Student: A phenylalanine on a strand of the target sits among several antibody side chains. The target is an iron-sulfur cluster biosynthesis family protein from Bacillaceae.

Target: MTPTISLDEDAKKFIEKKGNILTIFRSDVRSCCFVYEDVGVKYNSPKNVNYQYIEQEGLSIYVQNNLYFKNNHLNVGLSGIGPFKNIYIEGLDRF

Starting Fv: VH: QVQLQESGPGLVAPSQSLSITCTVSGFSLTLVIDNWVRQPPGKGLEWLGMITSSGRTLYNSALKSRLSISKDNSKSQVFLKMNSLHTDDTARYYCARDDLDGSPYWGQGTTLTVSS VL: DIVLTQSPASLSASVGETVTITCRASGNIGNKLAWYQQKQGKSPQLLVYYTNNLYDGVPSRFSGSGSGTQYSLKINSLQPEDFGSYYCQHSSSRTTTFGGGTKLEIK

Structure prediction before any mutation:
């Protein structure tokens, strides 16, 4: 089921400057004792079909099929200081 | 010319709460990120958290339970609140603002001493 | 969270010498490393971003290098105004971290 997305205005403007594409993918975090789910982002289209596509507010957003979000909803925000601005994703449903 | 100025109580007893205000002037951009950073005497820089123009906040995970960042756009002010202070919270507290592409503008910082 | 470990913690050098400060990240940070200078009593100032890009107005005697988890700031021909503290910095999507700092003292 395609998730619903809330885009913060500053995050939207940042993605526009990057070329209007946001790809959200699964990025597992390993520790000494376990692996748990996290998310990563890229600013180009994915090369495979394992993604849901959402066109919203002039942006092309790809969400990897194996990601699940609480209430089927995710939030897209902006973070960082100085030269390192990052998109972050809230709402991941872990286990 | 962009200027940031922090103001706070200076001296606070342990277990009490801190409130520091960052007042921003001369900034013409509408989309910004505001960060809070502290520096204990003789030690390095520690990021506390941030707030965006959209009001979204992130916090240093070790301090998250005690921190709150908010803002008042009509007064061009950003607020840092921290509860349950201990002597380790003694530091110079900075606010920093930048646009989506730039280097941050830093305030001069304000010193907080937490002492019995 | 990424931890940045700087070395040395302090360094003394003479005017005209060349020094190198290192920053090690606990995981691959993809060249997203910045260097800041902080003079005593002042706020931090950006020197280098994305490993090797000099910020506007920074003298060319400063240079950055590195990849993966290992990064360096090099200062050629030290000048009296270069004394102070130097910090590496990285931001992930959820956190920002600084290295522990290197205090540079001019002999």
């Amino acid at each position: 089921m395609t998730p619903t997305i809330s885009l913060d205005e500053d995050a939207k403007k940042f993605i526009e400057k990057k070329g209007n594409i946001l790809t959200i993918f699964r990025s597992d975090v390993r520790s000494c004792c376990f692996v748990y789910e996290d998310v990563g982002v890229k600013y180009n289209s994915p090369k495979n079909v394992n993604y849901q596509y959402i066109e919203q507010e002039g942006l092309s957003i790809y969400v990897q099929n194996n990601l699940y979000f609480k209430n089927n909803h995710l939030n897209v925000g902006l973070s960082g200081i100085g030269p390192f601005k990052n998109i972050y994703i809230e709402g991941l449903d872990r286990f | 010319q962009v200027q940031l100025q922090e103001s706070g109580p200076g001296l606070v007893a342990p277990s009490q709460s801190l409130s520091i205000t960052c007042t921003v002037s001369g900034f013409s951009l509408t989309l910004v990120i505001d960060n809070w950073v502290r520096q204990p005497p003789g030690k390095g820089l520690e990021w506390l958290g941030m707030i965006t123009s959209s009001g979204r906040t992130l916090y240093n995970s070790a301090l998250k339970s005690r921190l709150s960042i908010s803002k008042d756009n009509s007064k061009s002010q950003v607020f840092l609140k921290m509860n349950s202070l201990h002597t380790d919270d003694t530091a110079r507290y900075y606010c920093a603002r930048d646009d989506l592409d730039g280097s941050p503008y830093w305030g001069q910082g304000t010193t907080l001493t937490v002492s019995s | 969270d990424i931890v940045l470990t700087q070395s040395p913690a302090s360094l003394s050098a003479s005017v005209g010498e060349t020094v190198t400060i290192t920053c090690r990240a606990s995981g691959n940070i993809g060249n997203k490393l910045a260097w800041y200078q902080q003079k005593q009593g002042k706020s931090p100032q950006l020197l280098v971003y994305y490993t090797n890009n000099l910020y506007d107005g920074v003298p060319s005697r400063f240079s950055g290098s590195g990849s993966g988890t290992q990064y360096s700031l090099k200062i050629n021909s030290l000048q009296p105004e270069d004394f102070g503290s130097y910090y590496c910095q990285h931001s992930s999507s959820r956190t920002t971290t600084f290295g522990g700092g290197t205090k540079l003292e001019i002999k």

What holds them together?

Tutor: That residue, Phe84, is cradled by VL, while its neighbor Ile81 meets both chains. VH also reaches a helix carrying Asp10, Lys13 and Lys17. Every structure and every gain, loss or tie here is computed, not measured. Numbering is sequential along each chain, and residues without VH or VL are the target's.

Student: Is VH L100D + VL R94W a better binder than this starting reference?

Tutor: No, it is predicted to be far poorer. VH Leu100 lies against Lys13 and Phe14, and VL Arg94 hydrogen-bonds to the Ile89 backbone. The mutant has no reliable pose, so its contacts cannot tell us why.

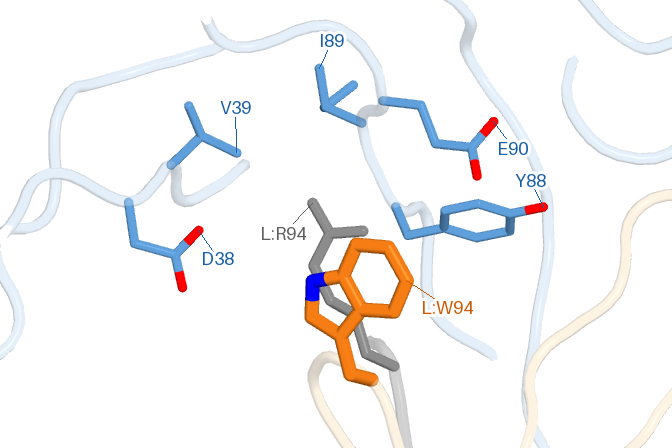
VL R94W, overlaid on the earlier pose near Tyr88, Ile89 and Glu90, with the old side chain gray, the new one orange and target residues blue. The close-ups each come from a single predicted structure, whose polar contacts are dashed; the discussion ignores those that don't recur across predictions.

Student: Is VH T52S + VL S93P worth making for tighter binding?

Tutor: Likely yes, by the prediction, and it becomes the reference. VL Pro93 keeps serine's backbone bond to Ser79 and its Tyr88 contact, and adds Asn86. VH Ser52 loses threonine's hydrogen bond to Asp10, though VH Ser53 gains one. Proline may fill space and steady the loop, but either mutation could be responsible.

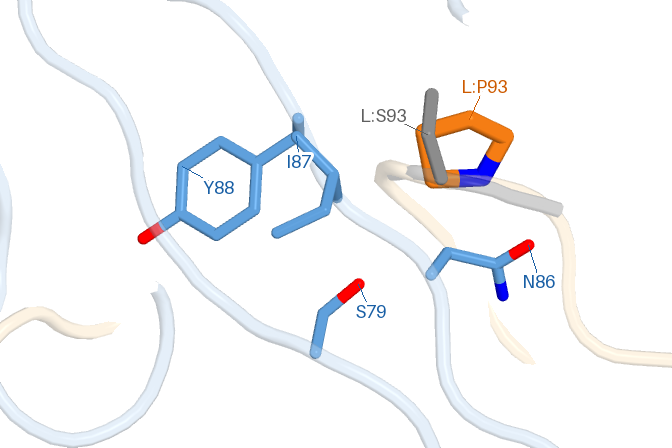
VL S93P beside Ser79, Asn86 and Tyr88.

Student: Does VH D98S + VL T96I outperform the reference?

Tutor: Yes, it is predicted to, so both carry forward. VH Ser98 keeps the bond to the Gly82 backbone and replaces the Lys85 salt bridge with a hydrogen bond. VL Ile96 extends threonine's Ile81 contact to Gly80. Less polar side chains plausibly suit this greasy patch.

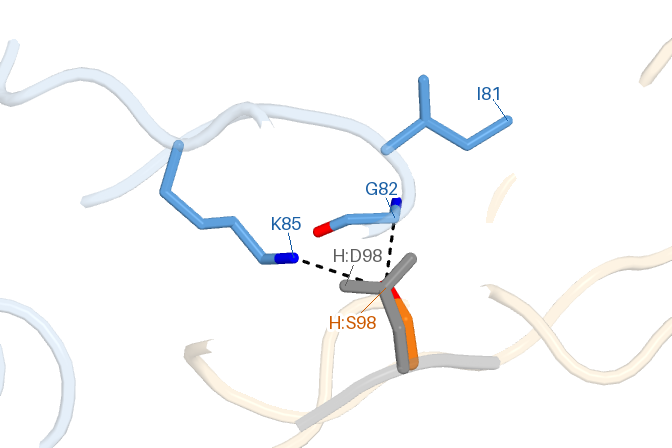
VH D98S with Ile81, Gly82 and Lys85.

Student: How does VH I33N + VL L33Y bind?

Tutor: More weakly than the reference, in the model. VH Ile33 rests against Leu78, Ser79 and Lys85; asparagine trades that for hydrogen bonds to Asp10 and the Gly80 backbone, which may not repay the lost nonpolar contact. VL residue 33 only grazes Phe84 either way, though tyrosine could disturb its own loop.

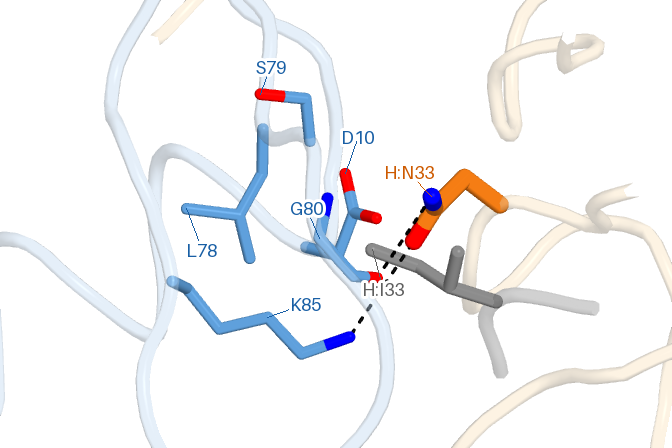
VH I33N among Asp10, Leu78, Gly80 and Lys85.

Student: Where does VH I33V + VL R94S fall: stronger, weaker or unchanged?

Tutor: Weaker, as computed. The shorter VH Val33 no longer reaches Ser79. VL Ser94 touches Tyr88 but loses arginine's bond to the Ile89 backbone and its salt bridge with Glu90. Both positions may need the longer reach.

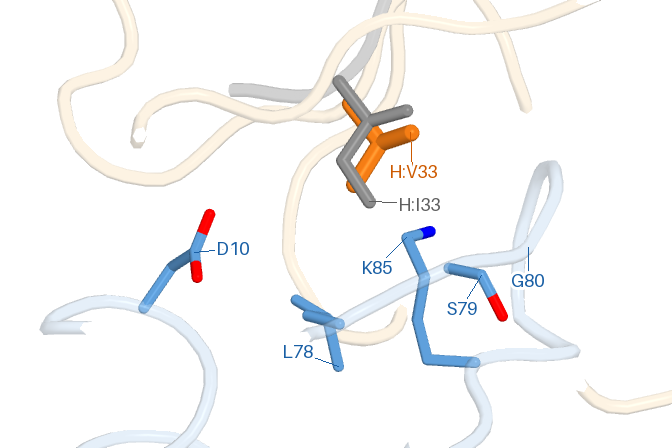
VH I33V near Leu78, Ser79 and Lys85.

Student: What's the verdict on VH R56Y + VL S92D?

Tutor: Unfavorable, with weaker predicted binding. VH Arg56 forms salt bridges with Asp8 and Glu90 and bonds to Asn75; tyrosine instead leans on Tyr88 and hydrogen-bonds to Glu90. VL Asp92 loses serine's backbone bond to Asn86. The pair also adds net negative charge near acidic residues, which may hurt.

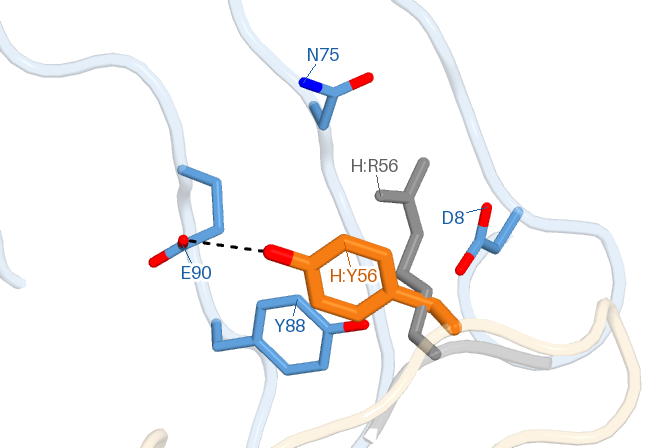
VH R56Y with Asp8, Asn75, Tyr88 and Glu90.

Student: Is VH S54N + VH S103G a better binder?

Tutor: No, it is predicted to be on par, and the reference stays. VH Asn54 adds a hydrogen bond to serine's contact with Asp8, while VH residue 103 remains at the fringe of Gly82 and Pro83. Elsewhere, VH Ser98 loses its Lys85 bond and VL Tyr50 gains one to that residue's backbone, so the shifts may cancel.

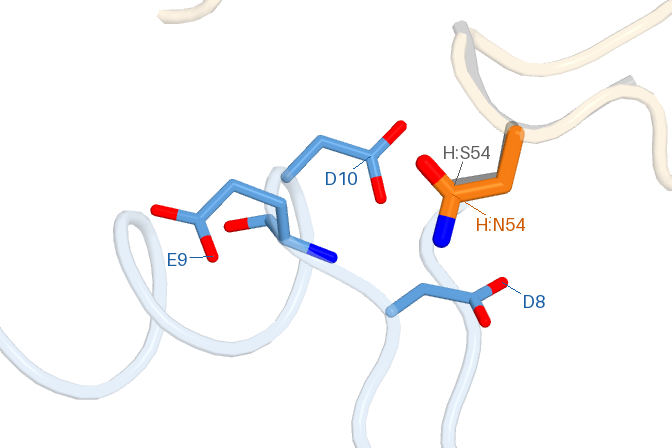
VH S54N beside Asp8, Glu9 and Asp10.

Student: Is VH L100W + VL A34I worth synthesizing?

Tutor: Probably not; predicted binding looks unchanged. VH Trp100 spreads beyond leucine's contacts with Lys13 and Lys17 to Asp10 and Phe14, and VL Ile34 touches Phe84 as alanine does. The VL Arg94 bridge to Glu90 drops out, perhaps offsetting the extra contact.

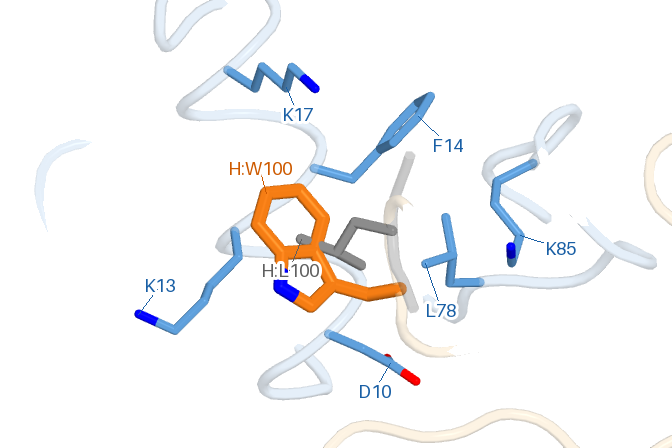
VH L100W against Asp10, Lys13, Phe14 and Lys17.

Student: Does VH S53G + VL R94V outperform the reference?

Tutor: No, it underperforms in the prediction. VH Gly53 holds Asp10 through its backbone instead of a hydroxyl. VL Val94 touches Tyr88 but gives up the links to Ile89 and Glu90. Each mutant replacing VL Arg94 has lost ground, which suggests it matters, though each carries another mutation.

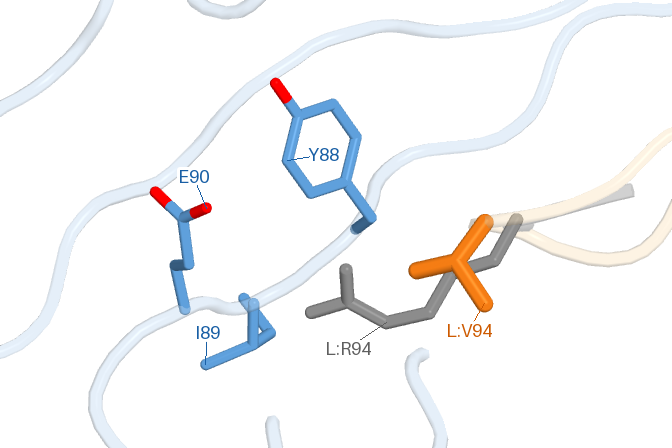
VL R94V near Tyr88, Ile89 and Glu90.

Student: Describe how VH L31E + VH S53D binds.

Tutor: Far more weakly than the reference, according to the model. VH Leu31 covers Glu9, Asp10 and Lys13; glutamate gains a Lys13 salt bridge but loses Glu9. VH Asp53 presses against Asp10, swapping serine's side-chain bond for a backbone one. Both new carboxylates crowd Asp10, so repulsion probably outweighs the bridge.

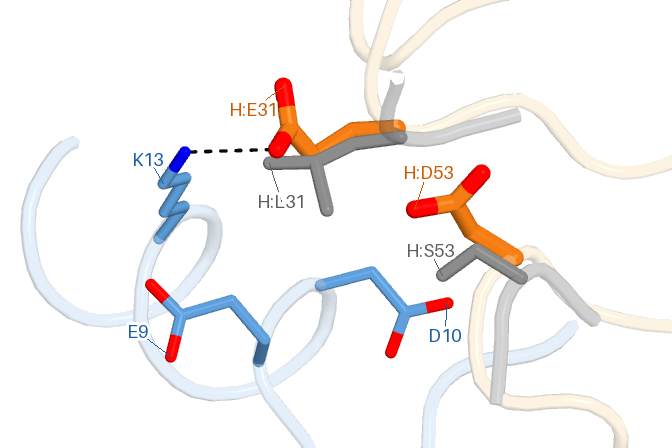
VH L31E and VH S53D facing Glu9, Asp10 and Lys13.

Student: Is VH R56A + VH S103G stronger, weaker or no different?

Tutor: No change is predicted. VH Ala56 gives up Asp8, Asn75 and Glu90 and merely brushes Tyr88, while VH Gly103 stays peripheral. New bonds to Lys85 from VH Leu100 and VL Tyr50 may compensate. The arginine looks dispensable, so the earlier decline with VH R56Y + VL S92D more likely reflects a residue introduced there.

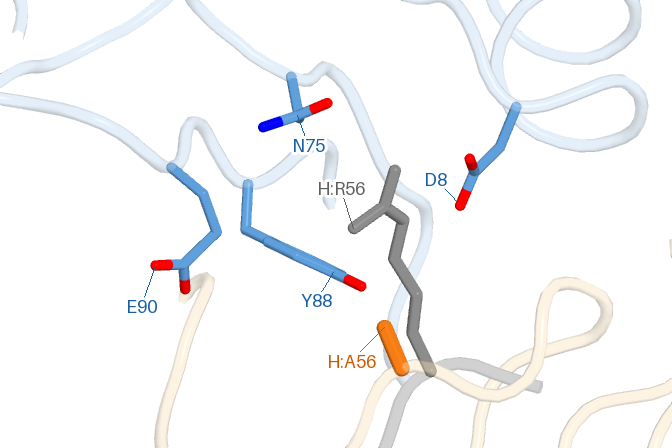
VH R56A with Asp8, Asn75, Tyr88 and Glu90.

Student: And the verdict on VH L58F?

Tutor: Favorable: predicted binding is stronger, and this becomes the reference. Like leucine, VH Phe58 meets Tyr88, but now VH Ser52 hydrogen-bonds to that tyrosine and VH Arg56 settles against it, leaving Asp8. This mutation stands alone, so it earns the credit, probably through aromatic contact and a closer fit around Tyr88.

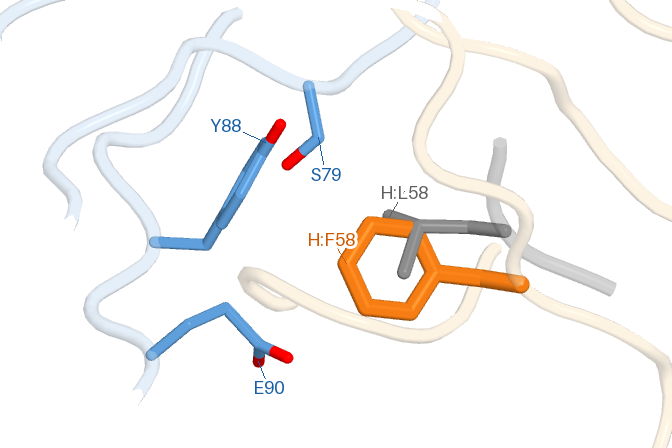
VH L58F beside Ser79, Tyr88 and Glu90.

Student: Is VH S98Y + VL L33V a better binder?

Tutor: No, it is computed to be poorer. VH Tyr98 touches Ile81 and Gly82 but lacks serine's bond to the Gly82 backbone, and VH Pro104 loses contact with both. The ring probably crowds a tight spot. VL residue 33 remains marginal to Phe84, though an indirect effect is possible.

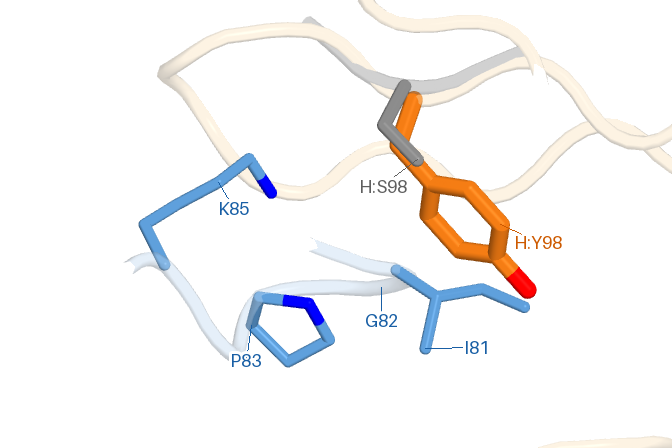
VH S98Y with Ile81, Gly82, Pro83 and Lys85.

Student: Would VH G102N be worth making?

Tutor: Probably not, as the predicted affinity holds steady. Glycine and asparagine alike only skim Gly82 and Pro83, so the amide seems to have little to engage. VL Lys32 gains a bond to Asn86 without evident benefit.

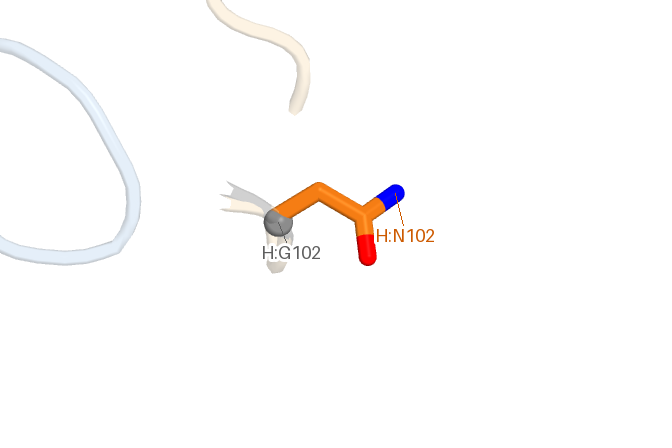
VH G102N, with no target residue close enough to draw.

Student: Does VH S103G + VL Y50L outperform the reference?

Tutor: No, they are predicted to perform alike. VL Leu50 keeps tyrosine's contact with Phe84 but cannot bond to the Lys85 backbone, and VH Gly103 again adds no real contact. Nonpolar cover for Phe84 seems to be enough.

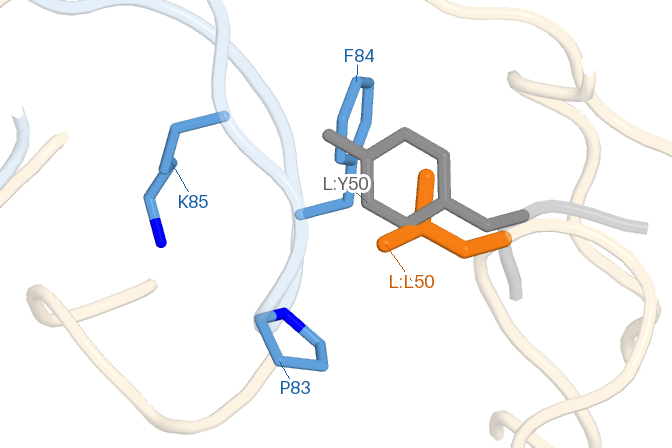
VL Y50L near Pro83, Phe84 and Lys85.

Student: Which design is best overall?

Tutor: The one carrying VH T52S + VH L58F + VH D98S + VL S93P + VL T96I. It is predicted to bind far better than the start, with a confidently modelled interface.

Final Fv: VH: QVQLQESGPGLVAPSQSLSITCTVSGFSLTLVIDNWVRQPPGKGLEWLGMISSSGRTFYNSALKSRLSISKDNSKSQVFLKMNSLHTDDTARYYCARSDLDGSPYWGQGTTLTVSS VL: DIVLTQSPASLSASVGETVTITCRASGNIGNKLAWYQQKQGKSPQLLVYYTNNLYDGVPSRFSGSGSGTQYSLKINSLQPEDFGSYYCQHSSPRTITFGGGTKLEIK

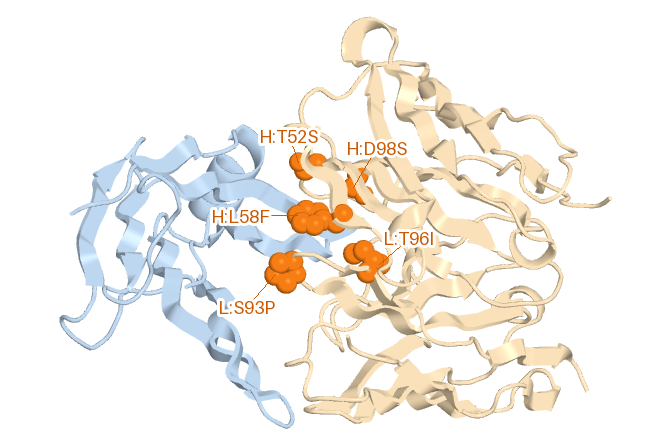
The final complex, with the target pale blue, the binder pale orange and side chains that differ from the start as orange spheres.

Student: So what does this target want from a binder?

Tutor: The predictions favor a close, largely nonpolar fit along Leu78 to Tyr88. That means isoleucine at VH 33 over Leu78, isoleucine at VL 96 against Ile81, and a hydrophobic side chain at VL 50 on Phe84. Around Tyr88 they favor an aromatic ring at VH 58, with serine at VH 52 and proline at VL 93. VH 98 suits a small hydrogen-bonding residue beside Gly82, and VL 94 an arginine reaching Ile89 and Glu90.

They disfavor new acids near Asp10, bulk at VH 98, and smaller or polar residues at VH 33. Only the VH Phe58 preference rests on an isolated mutation; the others are inferred from pairs or from contacts that persist. Changes at VH 102 and VH 103 offer little, and an added hydrogen bond or salt bridge is no guarantee of tighter predicted binding.